Engineer: The target is a bacterial N6 adenine-specific DNA methyltransferase N-terminal domain-containing protein.

Target sequence: MYVRGKYRDVILPMFVLRRLDCLLEETKEQVKEEVAFQMEEFGLPDQDTDALREASGYVFYNIADVSLKDLTGNPSQLENNFKHYLDSFSDNVKEIIEKFDLYSGLEF

Starting minibinder: SAELAEKMERFQKLADETTKTATVLSDEIFLKRLEKMLEEIKEVLDEIEEEGEVDEEEVEEKVMKVAKQFDKQDAEIAAEEAAKKKKKKG

Structure prediction before any mutation:
Amino acid sequence: MYVRGKYRDVILPMFVLRRLDCLLEETKEQVKEEVAFQMEEFGLPDQDTDALREASGYVFYNIADVSLKDLTGNPSQLENNFKHYLDSFSDNVKEIIEKFDLYSGLEF
Amino acid sequence: SAELAEKMERFQKLADETTKTATVLSDEIFLKRLEKMLEEIKEVLDEIEEEGEVDEEEVEEKVMKVAKQFDKQDAEIAAEEAAKKKKKKG
Repeated sequence: MYVRGKYRDVILPMFVLRRLDCLLEETKEQVKEEVAFQMEEFGLPDQDTDALREASGYVFYNIADVSLKDLTGNPSQLENNFKHYLDSFSDNVKEIIEKFDLYSGLEF
Repeated sequence: SAELAEKMERFQKLADETTKTATVLSDEIFLKRLEKMLEEIKEVLDEIEEEGEVDEEEVEEKVMKVAKQFDKQDAEIAAEEAAKKKKKKG
């Protein structure tokens, strides 16, 4: 039984992130294709954010190669991969992440 | 770090129990509704902290209750928006 600040700090981000990740799952390959196109055209993965939103099918997206589920399969790299995953969201999701302190609540 | 990965996986599974019923709202409304849901979850967690320690299952039940309430509300909002689009002529 564990109900301390660490429990609270993990459950809240998982509810945010899993719900978003679940929606993005169906179009993740389309987003990966768009990222690859932008890398080829611009040398950067995210220069045309409208195209990324169109590829994801939502007003938000995540350009990371892996899903949230995949991160827990590599615990030794969890911190680095999770930071990258969060940084890979569109700005509107990053605003929510900052508002609820989802970065600083997790201790790796 | 394996302990954190285990907790993350556990709470992802918990979230999945509600996301299967999550309704797709129009995208801007969805993010605003998600944000409001998280504010309510945060309030529940803050109240638990003030009451002192409660067991893990009680925390999970209270969080899930908020998520399910929002999913139900979101389904109602989506149904109203769909009905409006069908009647929106002229």

Analyst: All structures and binding outcomes here are computed predictions, not measurements.

Engineer: What does I41→M + K42→M + D71→G do to the binder? In helix 2, I41 touches target L12 and K42 sits near target R8. In helix 3, D71 forms a salt bridge with target R19.

Analyst: Predicted affinity rises, and this variant becomes the current lead. M41 reaches target L12 and F15, M42 meets target F100, and G71 gives up the salt bridge. Trading repulsion between positive charges for hydrophobic contact probably helps, though no single mutation can take the credit.

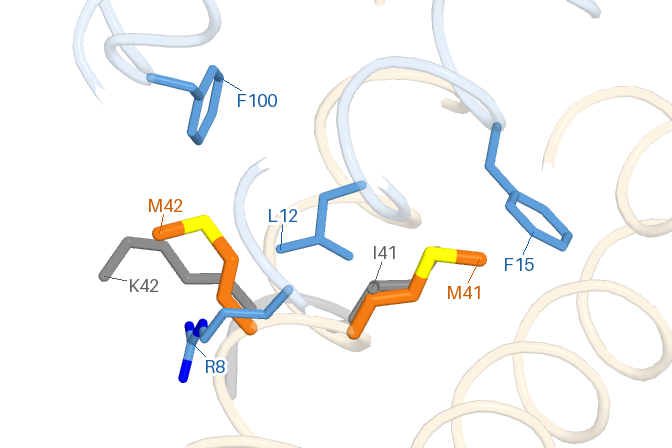
K42→M and I41→M, with old side chains gray, new ones orange, and target R8, L12, F15 and F100 blue. Only one of the repeated predictions is pictured each time, with dashes for its possible hydrogen bonds; the description keeps to bonds found in a majority of the models.

Engineer: And L38→A + D55→T on that lead? L38 in helix 2 lies against target L12, V16, F100 and L102, while loop residue D55 grazes target Y2.

Analyst: It comes out ahead in the prediction and takes over as the current lead. A38 keeps only target F100, T55 has no stable contact, and binder L45 switches from target L12 to I11. A smaller residue at 38 may let the helix settle more comfortably.

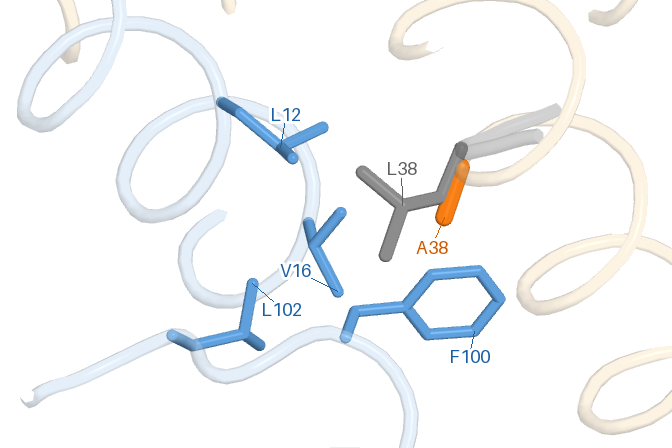
L38→A beside target L12, V16, F100 and L102.

Engineer: What about M41→A + I48→K, both in helix 2? M41 contacts target L12 and F15, and I48 brushes target Y2.

Analyst: This variant is less likely to bind, by the model, so the lead stays. A41 hardly reaches target L12 and loses F15, while K48 finds no lasting partner. Shortening residue 41 plausibly leaves a hydrophobic gap, although the lysine could also contribute.

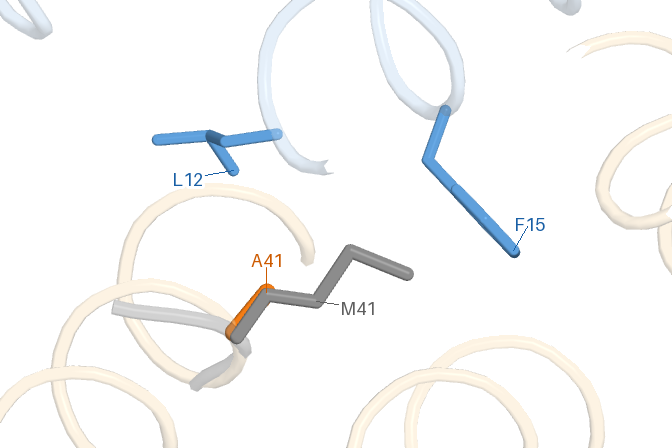
M41→A with target L12 and F15.

Engineer: How does E9→K + Q12→M + T23→K fare? In helix 1, E9 touches target T72, and Q12 contacts target M14, L68 and K69, hydrogen-bonding to the K69 backbone. Loop residue T23 has no regular partner.

Analyst: Predicted affinity is about the same, and the lead is kept. K9 and M12 retain those neighbors without the hydrogen bond. K23 meets target L23 and forms a salt bridge with target E26. Gains and losses may cancel, or each may matter little.

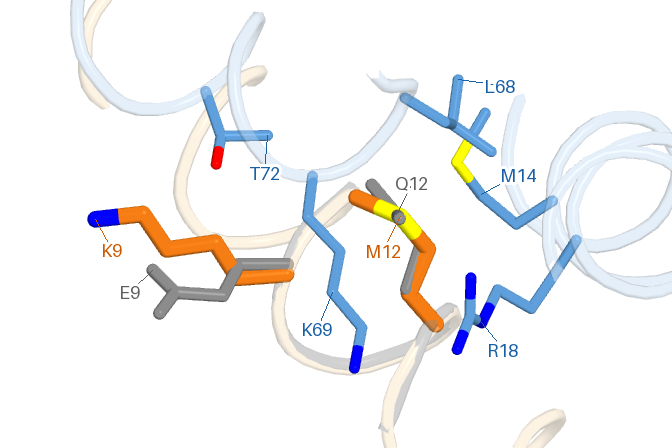
Q12→M and E9→K near target M14, L68, K69 and T72.

Engineer: Consider M8→I + T19→E + V63→Y. In helix 1, M8 sits among target M14, L78 and F82, and T19 touches target R19. V63 in helix 3 meets target I11 and F15.

Analyst: It comes out far behind in the prediction and is dropped. The model cannot place the binder reliably, so there are no new contacts to interpret. Branched isoleucine or bulky tyrosine might fit poorly against those hydrophobic patches, but that is conjecture.

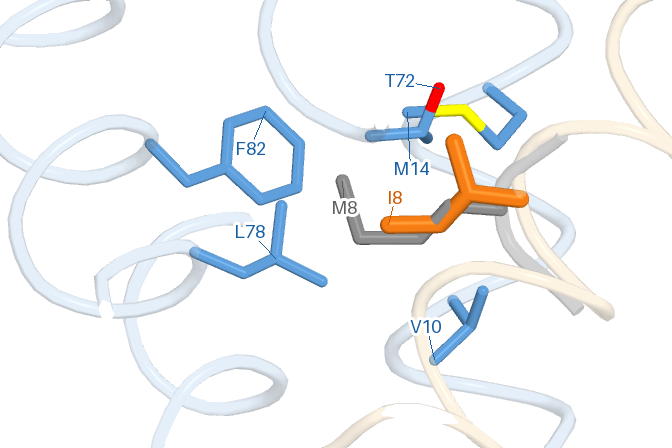
M8→I with target M14, L78 and F82.

Engineer: What happens with A22→W + D27→W? Loop residue A22 just reaches target R19. D27 in helix 2 rests against target Y58 and V59 and hydrogen-bonds to the V59 backbone.

Analyst: Predicted affinity falls sharply, leaving the lead in place. W22 contacts target F15, V16 and R19, and W27 spreads over target V59, F60, N92, V93 and I96. The binder shifts, however, and helix 1 loses contacts with target Y7, V10 and M14. The large rings seem to find room at the expense of the wider fit.

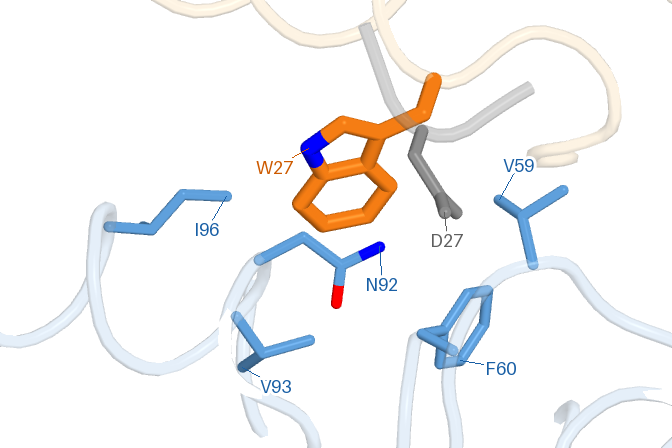
D27→W near target V59, F60, N92, V93 and I96, with the old binder overlaid on the new pose.

Engineer: And S1→N + I48→D? S1, at the binder's tip, lightly touches target P75 and L78, as I48 does target Y2.

Analyst: The model makes this one less likely to bind, and it is set aside. N1 adds only glancing contacts with target E79 and F108, and D48 holds on to nothing. These small differences do not explain the decline.

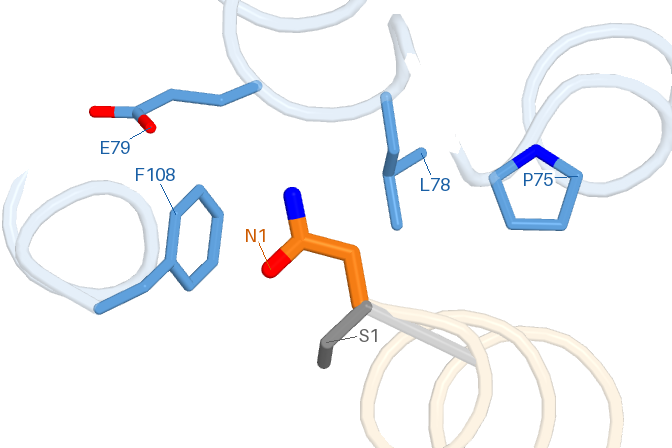
S1→N beside target P75, L78, E79 and F108.

Engineer: How about E35→D + E56→I? E35 in helix 2 pairs with target K99 and touches F100, while E56 in helix 3 lies against target Y7.

Analyst: It comes out level in the prediction, so the lead stands. D35 keeps the salt bridge, and I56 stays on target Y7 while adding a backbone hydrogen bond to target M1. Either length of acidic side chain appears adequate at 35.

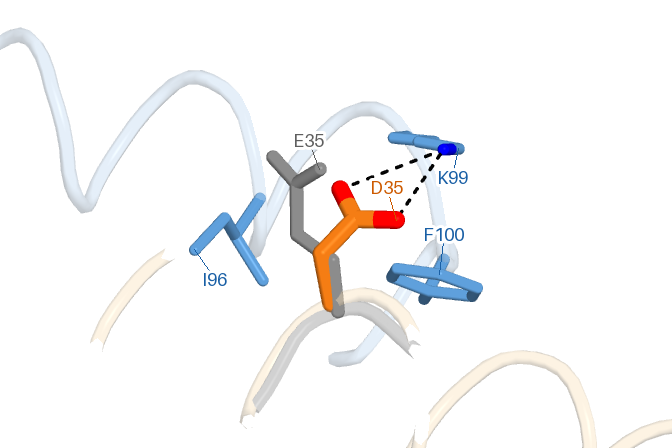
E35→D with target I96, K99 and F100.

Engineer: What of D27→S + E49→D? D27 has its hydrogen bond to the target V59 backbone, and E49 in helix 2 forms a salt bridge with target R8.

Analyst: Predicted affinity hardly moves, and neither mutation is adopted. S27 preserves the hydrogen bond and also touches target F60, while D49 still pairs with target R8. Both replacements apparently do the same chemical job as before.

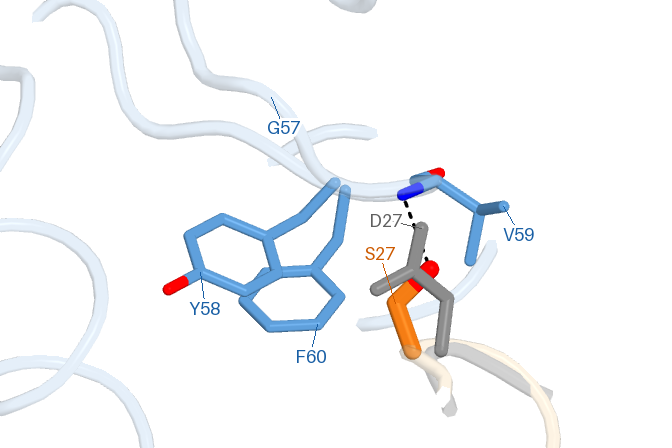
D27→S beside target G57, Y58, V59 and F60.

Engineer: Take A38→M + V54→S. A38 touches target F100. Loop residue V54 rests on target Y2, and their backbones share a hydrogen bond.

Analyst: This comes out behind in the prediction and is not kept. M38 adds target L12 and V16, but binder M42 loses target L12 and binder L45 loses target I11. S54 only skims target Y2. Crowding at 38, a looser loop, or both could be responsible.

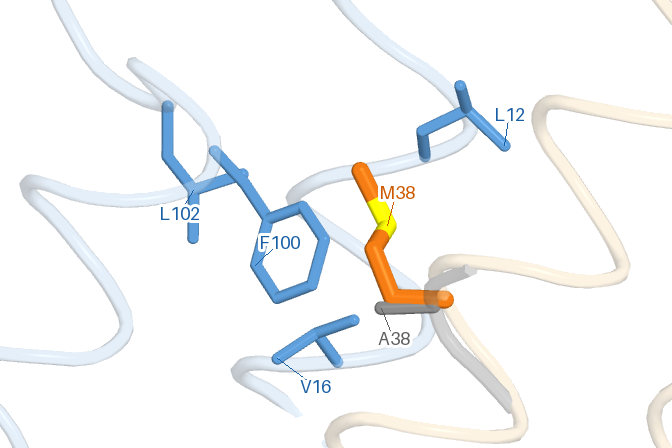
A38→M among target L12, V16, F100 and L102.

Engineer: What does E9→Q + F11→Y do in helix 1? E9 contacts target T72, and F11 nestles among target Y7, V10, I11 and M14.

Analyst: By the model, it is about as likely to bind, so the lead is unchanged. Q9 hydrogen-bonds to target T72. Y11 keeps target V10, I11 and M14, though both it and binder E60 lose target Y7. Retaining an aromatic ring probably preserves the main hydrophobic fit.

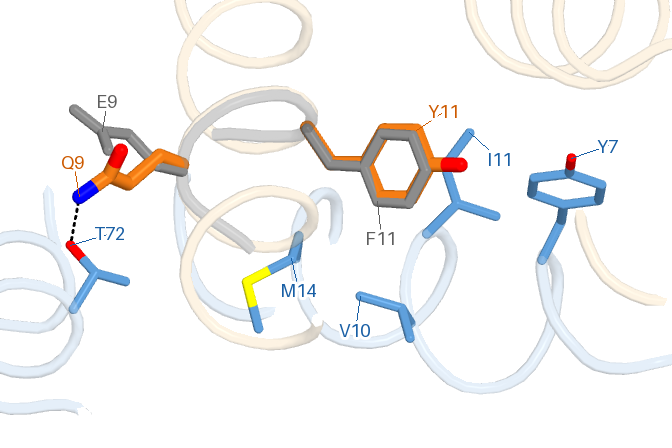
F11→Y and E9→Q with target Y7, V10, I11, M14 and T72.

Engineer: And S1→N + T18→Q + E49→D? S1 grazes target P75 and L78, T18 in helix 1 hydrogen-bonds to target R19, and E49 pairs with target R8.

Analyst: Predicted affinity falls, and the lead holds. N1 hydrogen-bonds to the target P75 backbone, and D49 keeps its bridge while adding target Y2 and R4. Q18 loses the bond to target R19, perhaps because it is too long. Still, S1→N appears in an earlier setback too, so the cause remains open.

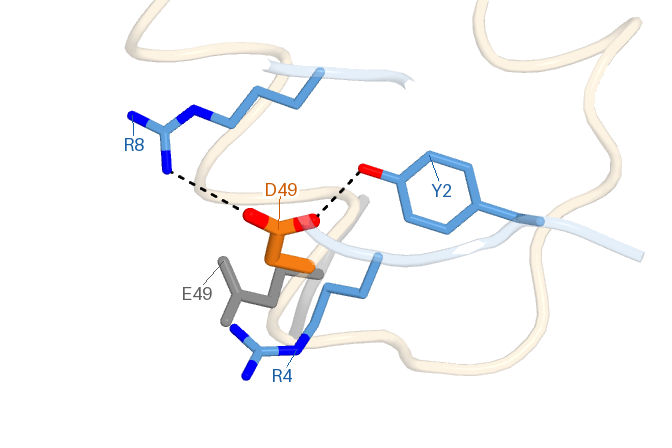
E49→D near target Y2, R4 and R8.

Engineer: How does A38→V + M41→Y + V59→Y compare? A38 meets target F100, M41 meets target L12 and F15, and V59 in helix 3 meets target Y2 and Y7.

Analyst: The prediction is roughly a tie, and the lead remains. V38 and Y41 both add target V16, and Y59 lies along target Y7, R8 and I11. Meanwhile, binder D27 loses its hydrogen bond to target V59. The added bulk may gain about as much locally as it costs elsewhere.

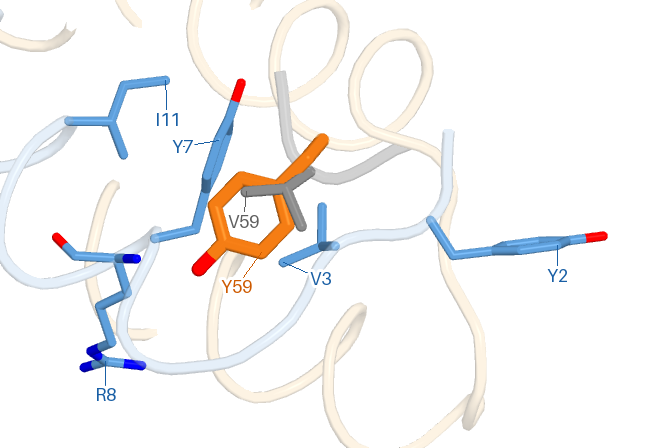
V59→Y with target Y2, Y7, R8 and I11.

Engineer: What about V24→Y + L45→A? Loop residue V24 has no consistent contact, while L45 in helix 2 leans on target R8 and I11.

Analyst: Binding becomes less likely, by the model, so neither is carried forward. Y24 finds no partner either, A45 retains only target R8, and binder M42 loses target F100. Thinner hydrophobic coverage along helix 2 is a plausible cause.

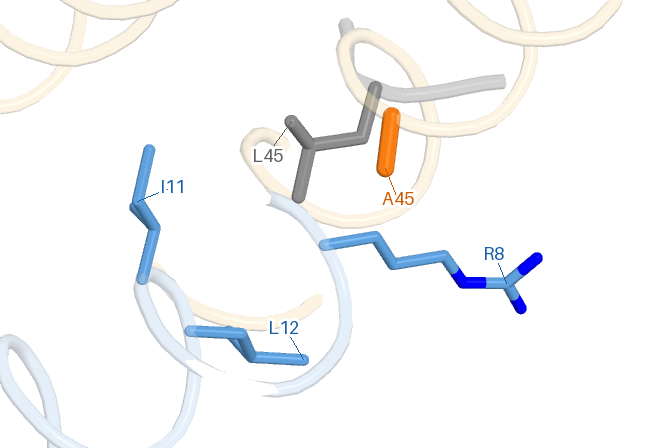
L45→A beside target R8, I11 and L12.

Engineer: Consider L4→N + A38→L + E56→R. L4 in helix 1 fits against target V10, L78 and F108. A38 touches target F100, and E56 touches target Y7.

Analyst: Predicted affinity falls steeply, and the variant is discarded. N4 keeps target F108 and hydrogen-bonds to the E107 backbone, but loses V10 and L78. L38 regains target L12 and V16 while binder M42 and L45 lose contacts, as with methionine at 38. R56 stays on target Y7. A polar residue in a greasy patch may compound crowding at 38, and the charge reversal cannot be excluded.

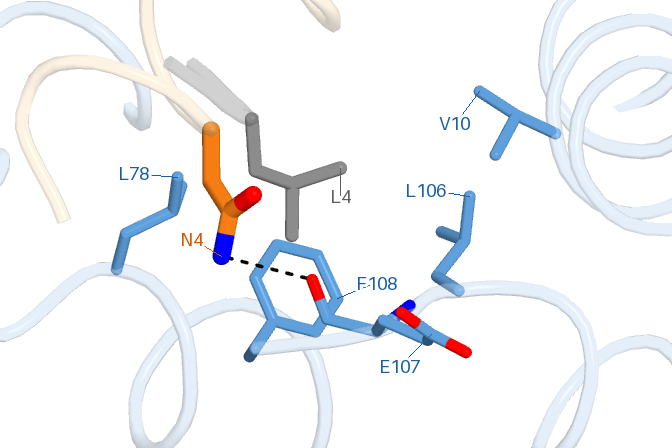
L4→N with target V10, L78, E107 and F108.

Engineer: What if Q12→M + D27→S are combined? Q12 and D27 hydrogen-bond to the target backbone at K69 and V59, respectively.

Analyst: Predicted affinity holds steady, and the lead is retained. M12 keeps target M14, L68 and K69 as neighbors without the hydrogen bond, while S27 maintains its own. Together with their earlier appearances, this suggests both mutations are tolerated.

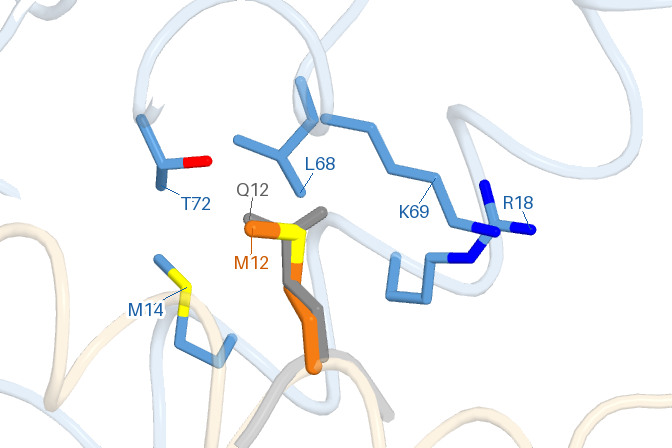
Q12→M near target M14, L68 and K69.

Engineer: And E53→V + V54→P, in the loop between helices 2 and 3? E53 has no settled contact, while V54 touches target Y2 and bonds to its backbone.

Analyst: This variant is more likely to bind, by the model, and becomes the current lead. V53 brushes target Y2, and P54 stays against it without the hydrogen bond. Binder R10 gains a hydrogen bond to target Y7. Proline may stiffen the loop while preserving the nonpolar contact that serine weakened, though its effect is not separated from the valine's.

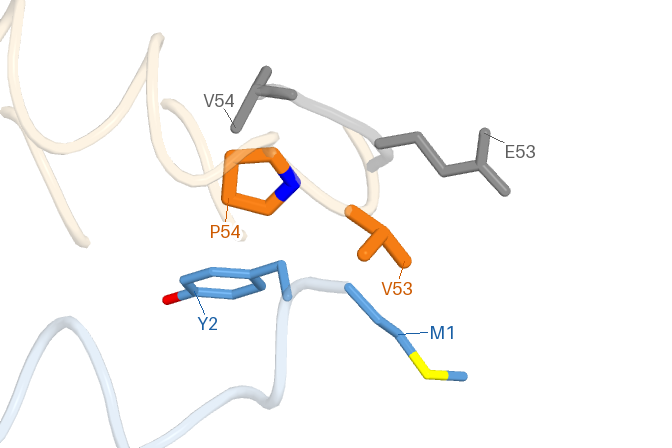
V54→P and E53→V beside target M1 and Y2.

Engineer: How does T18→S + T19→S do on that lead? T18 hydrogen-bonds to target R19, and T19 rests against the same arginine.

Analyst: It comes out behind in the prediction and is left out. Both serines make only faint contact with target R19. Serine keeps the hydroxyl, so threonine's methyl group may be what supplies packing and orients the hydrogen bond.

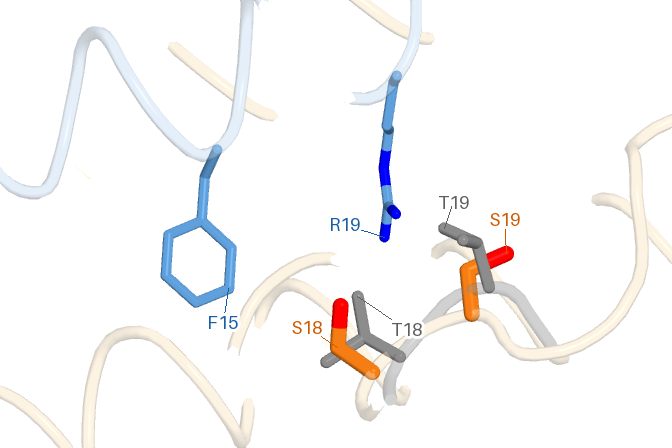
T18→S and T19→S with target F15 and R19.

Engineer: What about M8→K + T19→S? M8 sits among target M14, L78 and F82, and T19 touches target R19.

Analyst: By the model, it is far less likely to bind, so the lead stays. K8 leaves that pocket for target V10, and S19 meets target C22. Binder L4 loses target L78 and F108, and binder A5 loses target T72. The cost of burying a charge probably dislodges the start of helix 1, with the serine possibly adding to the loss.

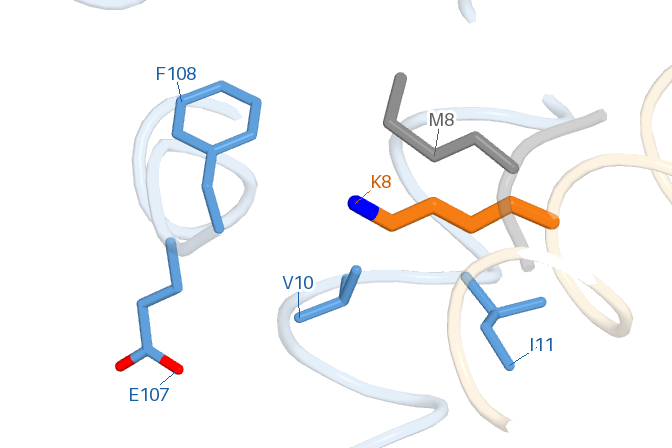
M8→K near target V10, I11, E107 and F108, with the old binder overlaid on the new pose.

Engineer: Which design is best overall?

Analyst: The one carrying L38→A + I41→M + K42→M + E53→V + V54→P + D55→T + D71→G. It comes out far ahead of the start in the prediction, with a confidently modelled interface.

Final sequence: SAELAEKMERFQKLADETTKTATVLSDEIFLKRLEKMAEEMMEVLDEIEEEGVPTEEEVEEKVMKVAKQFGKQDAEIAAEEAAKKKKKKG

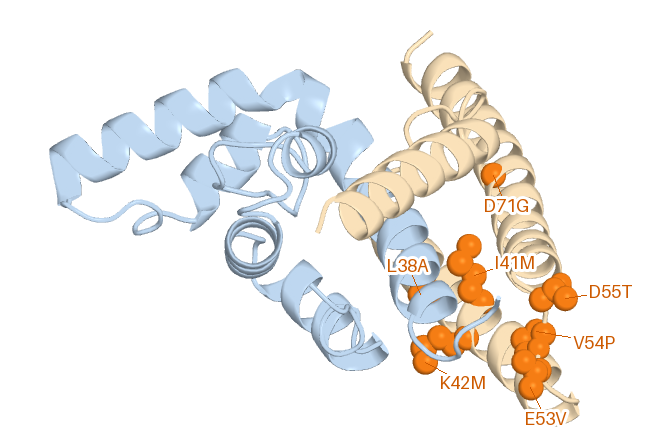
The final complex, with the target pale blue, the binder pale orange, and side chains that differ from the start as orange spheres.

Engineer: So what does this target want from a binder?

Analyst: The predictions favor well-fitted hydrophobic side chains, though the mutations come in groups and each preference is an inference. In helix 1, that means L4 and M8 against the patch around target L78, an aromatic ring at 11, and threonines at 18 and 19 beside target R19.

In helix 2, they favor a small residue at 38, with alanine in the best design and valine tolerated, and larger nonpolar residues at 41, 42 and 45. Binder F30 and L34 cover target L20, and V63 in helix 3 covers target I11 and F15. Around these sit a hydrogen-bonding residue at 27, acids at 35, 46 and 49 facing target K99 and R8, and a valine-proline loop by target Y2.

The predictions argue against polar or charged residues at binder 4 and 8, paired tryptophans at 22 and 27, long side chains at 38, alanine at 41 or 45, and a positive charge at 42. Asparagine at 1 and charges at 48 are also suspect. Extra contacts seem to offer little when they displace those already in place.